Interviewer: The binder covers a patch of loops and adjoining strands, with acidic and aromatic side chains, on the VOC domain of a putative lactoylglutathione lyase from Brassica oleracea var. gemmifera.

The target sequence is: RFLHVVYRVGDLDRTIQFYTECFGMKVLRKRDVPEEKYSNAFLGFGPETSNFVVELTYNYGVSSYDIGTGFGHFAISTQDVSKMVEAVRAKGGNVTREPGPVKGGGSVIAFVKDPDGYTFELIQR

The starting antibody Fv is: VH: QVQLVQSGAEVKKPGASVKVSCKASGYTFTNHLINWMRQAPGQGLEWMGWIFPKKGIAKYADKFQGRVTFTLDTSISTAYMELSRLRSDDTAVYYCAREDEGKGRYFDYWGQGTLVTVSS VL: DVVMTQSPLSLPVTLGQPASISCRSSQSIVNRYGNTYLHWYLQKPGQSPQLLIYKVSNRASGVPDRFSGSGSGTDFTLKISRVEAEDVGVYYCMQEYKATSTFGQGTKLEIK

Predicted complex (target, then binder):
Amino acid sequence: RFLHVVYRVGDLDRTIQFYTECFGMKVLRKRDVPEEKYSNAFLGFGPETSNFVVELTYNYGVSSYDIGTGFGHFAISTQDVSKMVEAVRAKGGNVTREPGPVKGGGSVIAFVKDPDGYTFELIQR
Amino acid sequence: QVQLVQSGAEVKKPGASVKVSCKASGYTFTNHLINWMRQAPGQGLEWMGWIFPKKGIAKYADKFQGRVTFTLDTSISTAYMELSRLRSDDTAVYYCAREDEGKGRYFDYWGQGTLVTVSS
Amino acid sequence: DVVMTQSPLSLPVTLGQPASISCRSSQSIVNRYGNTYLHWYLQKPGQSPQLLIYKVSNRASGVPDRFSGSGSGTDFTLKISRVEAEDVGVYYCMQEYKATSTFGQGTKLEIK
Repeated sequence: RFLHVVYRVGDLDRTIQFYTECFGMKVLRKRDVPEEKYSNAFLGFGPETSNFVVELTYNYGVSSYDIGTGFGHFAISTQDVSKMVEAVRAKGGNVTREPGPVKGGGSVIAFVKDPDGYTFELIQR
Repeated sequence: QVQLVQSGAEVKKPGASVKVSCKASGYTFTNHLINWMRQAPGQGLEWMGWIFPKKGIAKYADKFQGRVTFTLDTSISTAYMELSRLRSDDTAVYYCAREDEGKGRYFDYWGQGTLVTVSS
Repeated sequence: DVVMTQSPLSLPVTLGQPASISCRSSQSIVNRYGNTYLHWYLQKPGQSPQLLIYKVSNRASGVPDRFSGSGSGTDFTLKISRVEAEDVGVYYCMQEYKATSTFGQGTKLEIK
């Protein structure tokens, strides 16, 4: 099984707040590693021992990153995509596709960006 | 324009302490580490450590551990270096420098230097 | 701690001639991500140091292309293809490894 994905953020507390309040993630652990000039945090929806988690890295003094054109998106399941989109909007997040069914009448989805510009597909299930 | 302006020259006796200020302008103070260096007359540069304003965390070179303290006043975008139990061989020009915001970990802007003279 | 050793410590050069400064670390300074934080500074007489080269080979903004840096692992070189009068000063290499920085002793470049 996949254990985690690692990506870099410009402000660790900002992203933690966004993921916990908008996506319902929990902070599983945090650490500060001054001898390497970074901090990280592990967030997810369940215990790290049995669930996939995100590992956020904040490098000291780096406030933004160029994500480039090669990254697509993460996907998160939710029982109510519209509600999650409203939480994102209330936190000043960028909604790039409003909730609605995929072409052909499939699942209700939306697309949002987190504060660093990482794209999340929200899928109603 | 980024600028680091340091406090003026100081003359101290052995055993005293000195506190040098470094006022930053032209950038977001909390986004950059501030490094401190010194240079004794006719000698090379010596790194003393850094402080990161966003987290309030400091690291000190081993040689200065226990004698140097870095502090901040973020309300006025100012970093301080305090060196205690001064000796004559602490006579030097002390510099603050801003560390690059990106991935380079180099010092892109330096203060003008502060001469500290320690003499009996 | 990583010790940085420069050579030569004194470098008299004729105007228009090339100059080369060596910097050697006491251990590899390549971090676990493959980055080498090795930088060169010039301190002109009576001035604060200024950045010339960062991360081994990248010229800082405004630095003439007659300056170049190279090296890997433990051995690094700063080259000036044609020395000009404005190049007089003391050149320092500096490294950062595990959040700790050290300078070389400095190389005083003079026009002879």

How do they meet?

Designer: I'll call the binder's heavy and light chains HC and LC, each numbered sequentially. HC L33 and W50 rest against target K37 and Y60, while HC F52 covers target Y58, Y60 and G61. Salt bridges join HC K54 to target D11, HC E99 to target K37, and LC K98 to target E36. These structures, like every gain, loss or neutral effect we discuss, are computed rather than measured.

Interviewer: With that design as the template, what does HC E101->A do in CDR-H3?

Designer: It is predicted to be neutral. Glutamate only grazes target G61, V62 and S63, whereas alanine sits against G61 and makes a backbone hydrogen bond with V62. HC W50 and F52 lose some packing, which may cancel the gain.

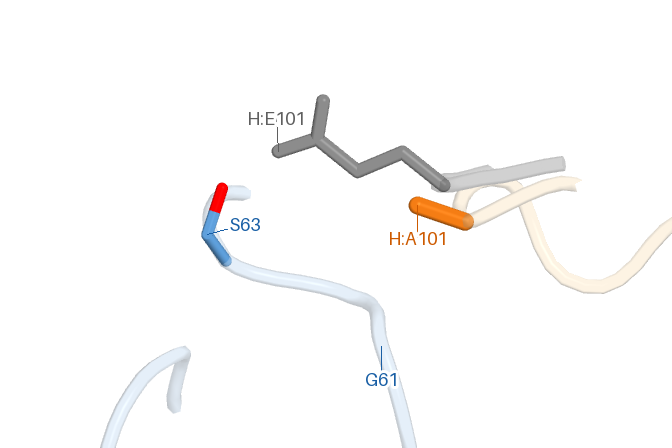
HC E101->A near target G61 and S63, with the old side chain gray, the new one orange and target residues blue. Dashes in these pictures mark polar contacts in a single prediction; the text counts only contacts that most of the models share.

Interviewer: And HC E101->N?

Designer: Predicted affinity increases. Asparagine lies against target G61 and hydrogen-bonds to its backbone. Unlike a carboxylate, an amide can donate a hydrogen bond, which may suit this loop. This mutant becomes the template.

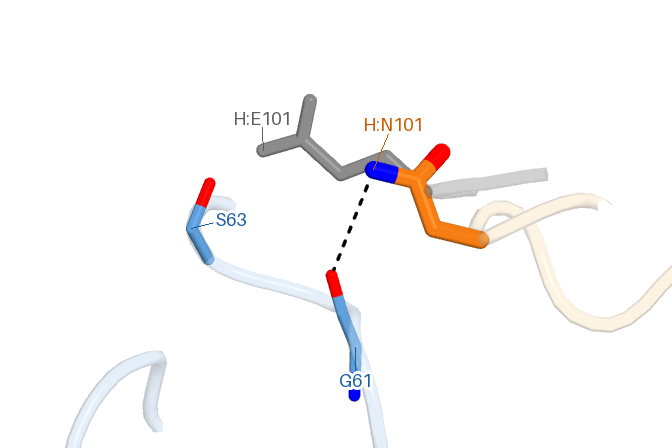
HC E101->N beside target G61 and S63.

Interviewer: What about HC N101->E together with HC K103->G?

Designer: Computed binding holds level, so the template stays. Position 101 trades its hydrogen bond with target G61 for one with S63. Glycine gives up lysine's hydrogen bond and packing with target N59 and just brushes V62. Since asparagine outperforms glutamate on its own, glycine may be compensating, though the contacts don't show how.

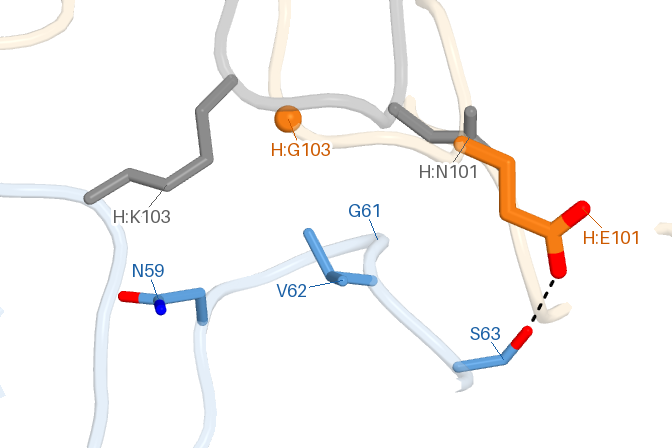
HC N101->E and K103->G with target N59, G61, V62 and S63.

Interviewer: How does HC L33->V in CDR-H1 fare?

Designer: Predicted affinity falls. Leucine reaches target K37 and Y60, but valine keeps no lasting contact. Both are hydrophobic, so valine is probably too short to reach the lysine's hydrocarbon stem and the tyrosine ring.

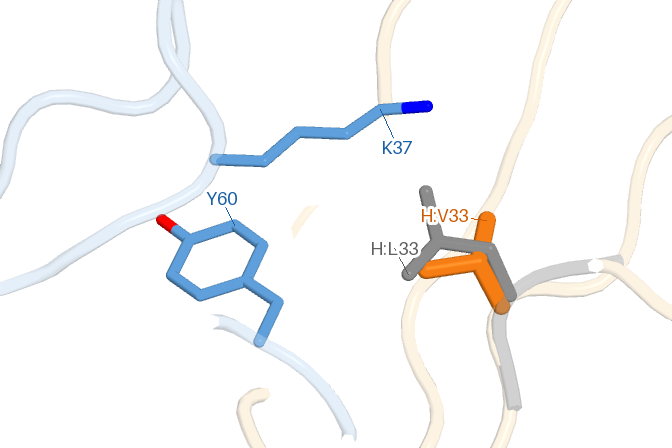
HC L33->V beside target K37 and Y60.

Interviewer: Suppose CDR-H3 carries HC K103->N and R105->K.

Designer: Predicted affinity is about the same, and neither is kept. Asparagine touches target N59 and V62 without the old hydrogen bond. Lysine at 105 loses arginine's hydrogen bond to the target E36 backbone and its packing against K37, yet remains near that positive charge. HC K54 also loses its salt bridge. The contacts don't explain why these losses cost so little.

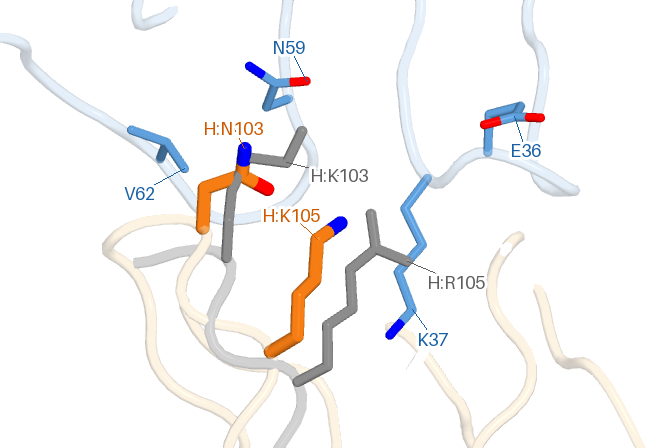
HC K103->N and R105->K with target E36, K37, N59 and V62.

Interviewer: And HC K103->Q alone?

Designer: That is predicted to be deleterious. Glutamine still leans on target N59 but lacks lysine's hydrogen bond, and HC K54 comes away from target Y58. The missing bond is an incomplete explanation, because the neutral double mutants with glycine or asparagine here lack it too.

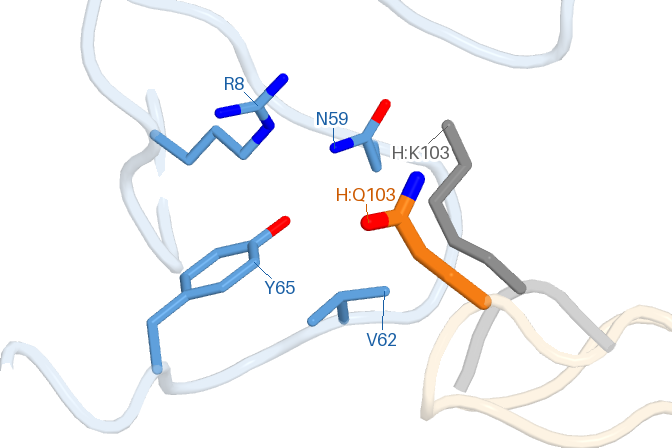
HC K103->Q among target R8, N59, V62 and Y65.

Interviewer: What happens with HC K55->R in CDR-H2 plus HC G102->R in CDR-H3?

Designer: Computed binding goes up slightly. Where glycine had no stable contact, R102 hydrogen-bonds to the backbone and side chain of target S64. R55 exchanges lysine's packing against target Y60 for glancing contact with D32, S39 and Y60. Arginine's reach and hydrogen-bond donors may help, but neither mutation is isolated. Both enter the template.

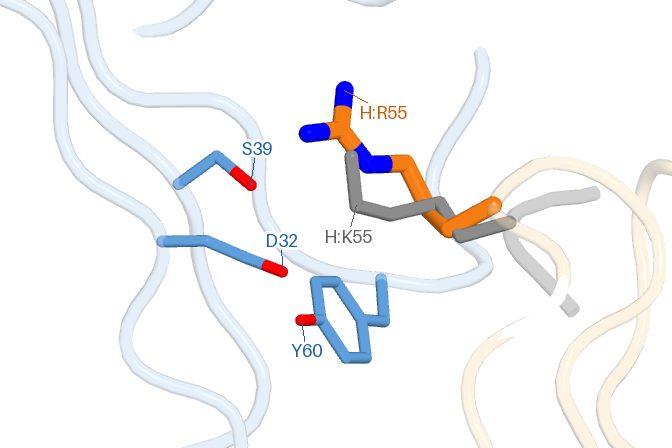
HC K55->R near target D32, S39 and Y60.

Interviewer: What does HC L33->D do?

Designer: It is predicted to destabilize the complex severely. Leucine nestles against target K37 and Y60, whereas the aspartate mutant cannot be placed on the target with confidence. An acid might seem a natural partner for K37, but burying a short, charged side chain is probably costly. Together with valine, this suggests a need for nonpolar reach.

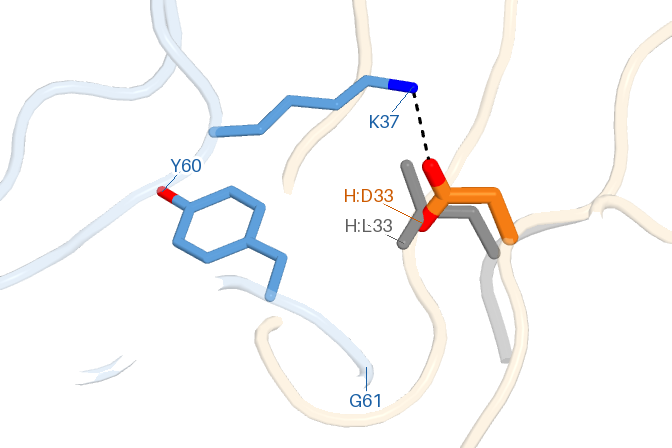
HC L33->D with target K37, Y60 and G61.

Interviewer: How about HC N101->A with LC Y33->D in CDR-L1?

Designer: Predicted affinity rises slightly, making this the template. Alanine keeps asparagine's contact with target G61 but not Y60. LC position 33 has no persistent target contact before or after. Elsewhere, LC R32 moves from a hydrogen bond with target Y38 to packing against E36, and LC E96 settles against target K37. The benefit may be indirect, and I can't assign it to either mutation.

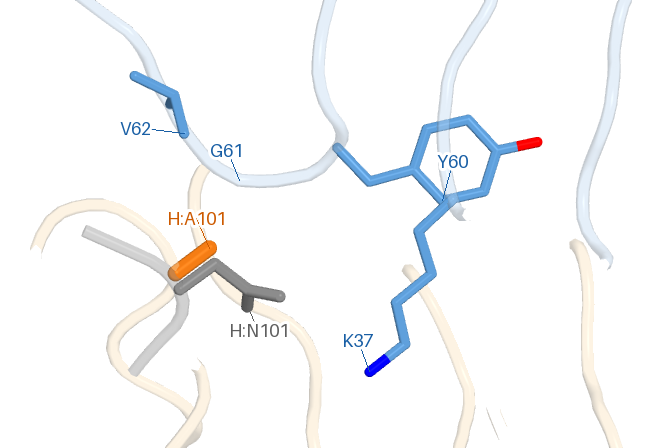
HC N101->A near target K37, Y60, G61 and V62.

Interviewer: What follows from HC A101->E and R102->K?

Designer: Computed binding goes down. Alanine's packing against target G61 gives way to loose contact, although lysine hydrogen-bonds to target S64, which arginine only skims in this template. HC R55, which now makes a salt bridge with target D32 and a hydrogen bond with S39, loses both. Those losses may outweigh the gains.

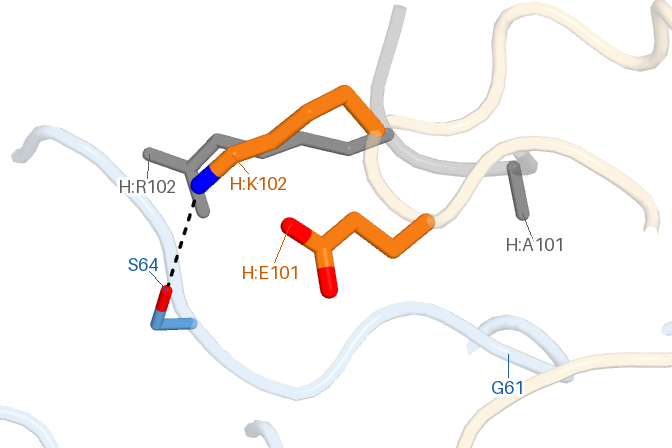
HC A101->E and R102->K near target G61 and S64, with the old binder laid onto the new pose.

Interviewer: What about HC K54->L in CDR-H2?

Designer: The predicted effect is neutral, and lysine stays. Leucine gives up the salt bridge with target D11 and lies against Y58 instead. Nonpolar contact with the ring plausibly makes up for the charge pair.

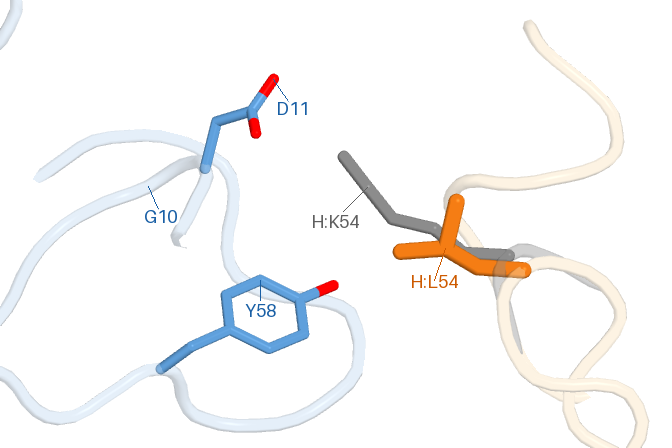
HC K54->L beside target G10, D11 and Y58.

Interviewer: And HC F52->W combined with HC K54->H?

Designer: Predicted affinity decreases. Tryptophan covers target Y58, Y60 and G61 just as phenylalanine does. Histidine replaces the bridge to target D11 with packing and a hydrogen bond to Y58, while HC R55 and R105 lose hydrogen bonds. Since leucine sheds that bridge harmlessly, I suspect the larger ring or the histidine itself shifts the fit.

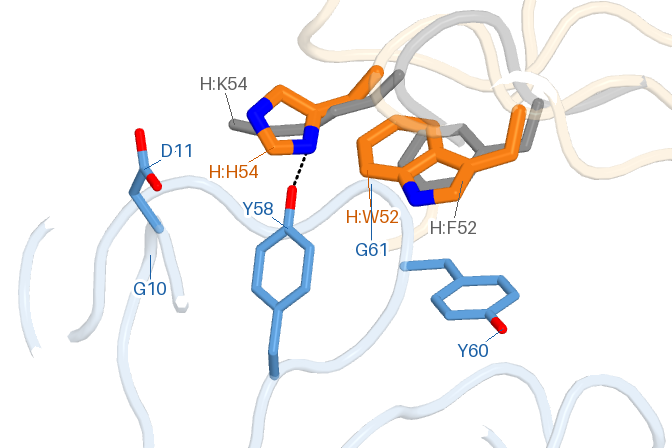
HC F52->W and K54->H with target G10, D11, Y58, Y60 and G61.

Interviewer: How does HC R55->T compare?

Designer: Computed binding hardly moves, and the template keeps arginine. Threonine loses the salt bridge to target D32 and the hydrogen bond to S39, with no steady replacement. HC K54 regains contact with target Y58, which may compensate, or those polar bonds may offer little over bonding with water.

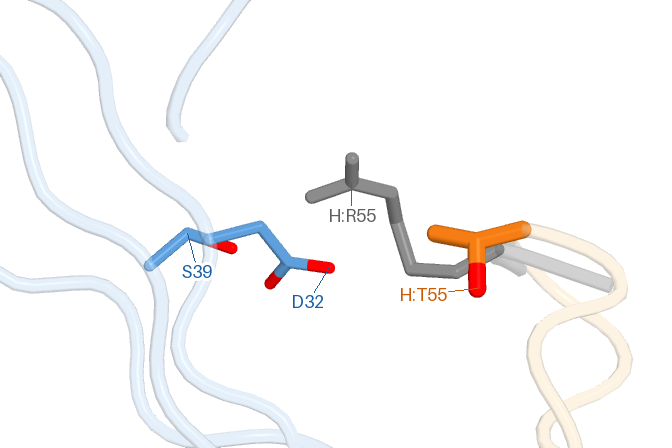
HC R55->T beside target D32 and S39.

Interviewer: Consider HC N31->T in CDR-H1 with HC R102->L.

Designer: This pair is predicted to be neutral and isn't carried forward. Both positions only brush the target, 31 near target G61 and 102 near target V62, before and after. Such light contact may explain the tolerance. HC R55 again loses its polar bonds at no evident cost.

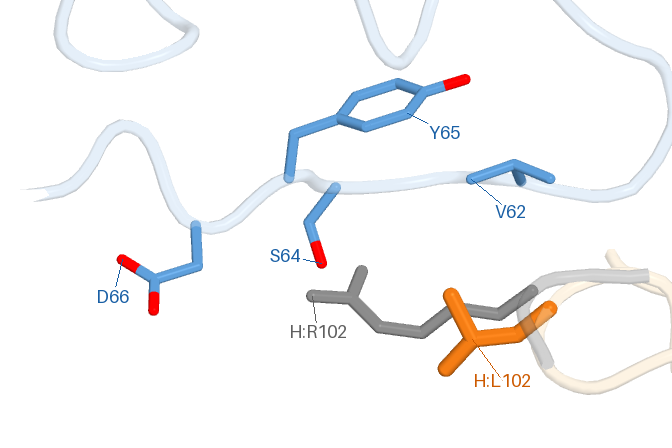
HC R102->L near target V62, S64, Y65 and D66.

Interviewer: What of HC I57->T in CDR-H2 and LC A99->G in CDR-L3?

Designer: Together they are predicted to destabilize the complex. Threonine rests on target P34, which isoleucine only grazes. Glycine makes a backbone hydrogen bond with target E35 but loses alanine's packing against E35 and K37. Removing the methyl group may leave a gap and loosen the loop, though threonine could share the blame.

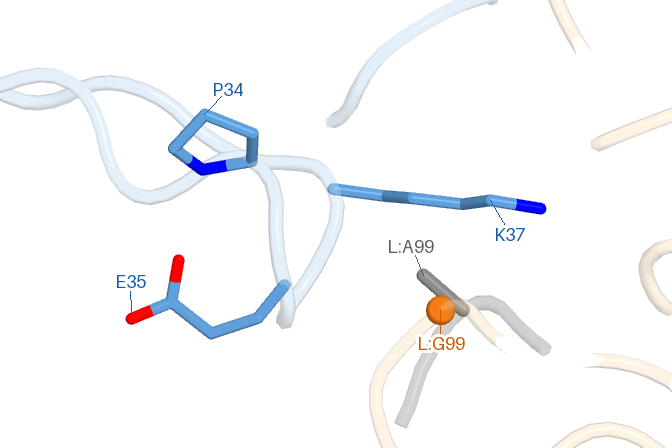
LC A99->G with target P34, E35 and K37.

Interviewer: What does the charge reversal HC R105->E do?

Designer: Predicted affinity falls. Glutamate turns a like-charge encounter with target K37 into a salt bridge, but forfeits arginine's packing there and its hydrogen bond to the target E36 backbone. LC R32 and E96 lose packing too. With HC E99 and LC E96 already pairing with that lysine, another acid probably adds little.

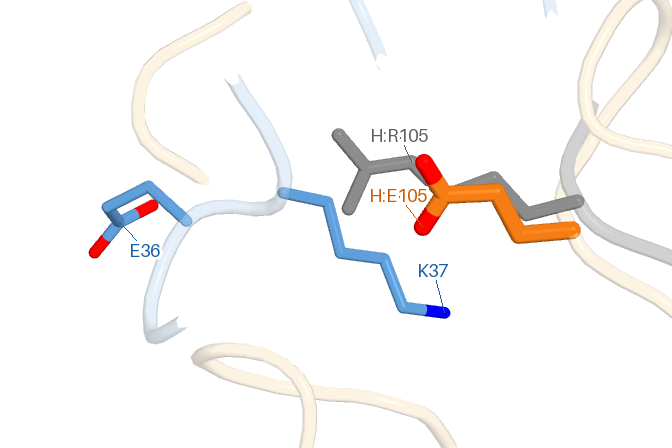
HC R105->E beside target E36 and K37.

Interviewer: And HC A101->E with LC A99->G?

Designer: Computed binding drops sharply. Glutamate only skirts target G61, V62 and S63, where alanine sat against G61. Glycine again makes its backbone bond but loses packing against target E35 and K37. Each mutation also appears in another deleterious pair, so loosening the hold on both target loops may compound the damage.

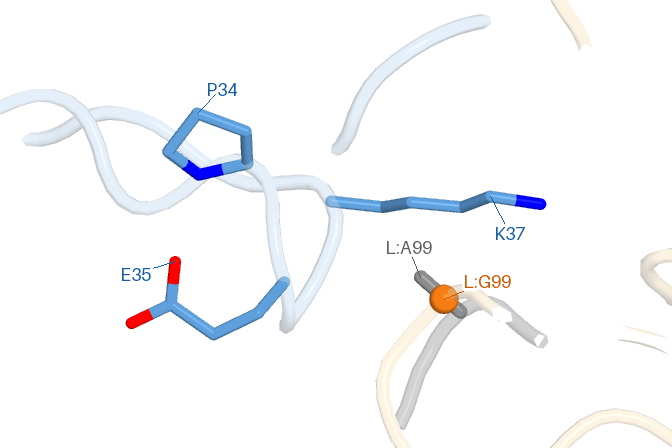
LC A99->G near target P34, E35 and K37.

Interviewer: Which design comes out best overall?

Designer: The template carrying HC K55->R, E101->A and G102->R with LC Y33->D. Its predicted affinity is far above that of the starting design, and its interface is modelled with moderate confidence.

Its sequence is: VH: QVQLVQSGAEVKKPGASVKVSCKASGYTFTNHLINWMRQAPGQGLEWMGWIFPKRGIAKYADKFQGRVTFTLDTSISTAYMELSRLRSDDTAVYYCAREDARKGRYFDYWGQGTLVTVSS VL: DVVMTQSPLSLPVTLGQPASISCRSSQSIVNRDGNTYLHWYLQKPGQSPQLLIYKVSNRASGVPDRFSGSGSGTDFTLKISRVEAEDVGVYYCMQEYKATSTFGQGTKLEIK

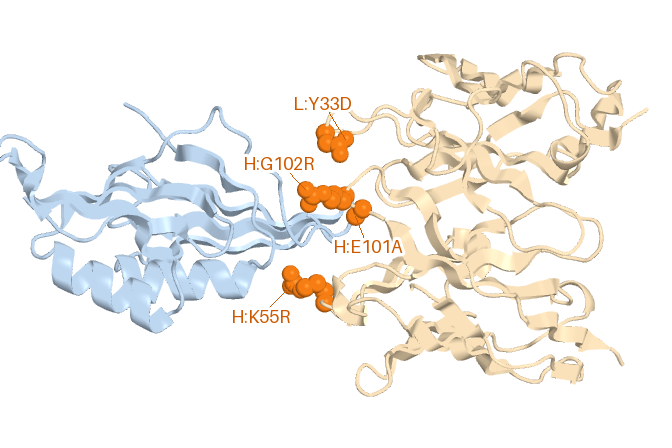
The whole final complex, with the target pale blue, the binder pale orange and side chains that differ from the start as orange spheres.

Interviewer: So what does this target want from a binder?

Designer: The predictions favor a nonpolar cradle for target K37 and Y60, built from leucine at HC 33 and the aromatics HC W50 and F52. HC E99 and LC E96 supply acids for that lysine's charge, although they and HC W50 are never varied. Along target E35 to K37, the models prefer arginine at HC 105 and, judging from paired mutations, alanine at LC 99. Beside target G61, they lean toward a small, uncharged HC 101, either asparagine or, alongside LC D33, alanine. HC 54, 55 and 102 tolerate some quite different side chains.

They disfavor a shorter or acidic HC 33, glutamine at HC 103, glutamate at HC 105, and HC W52 paired with H54. Glutamate at HC 101 with glycine at LC 99 is especially poor. On this surface, preserving close packing appears to matter more to predicted affinity than adding a salt bridge.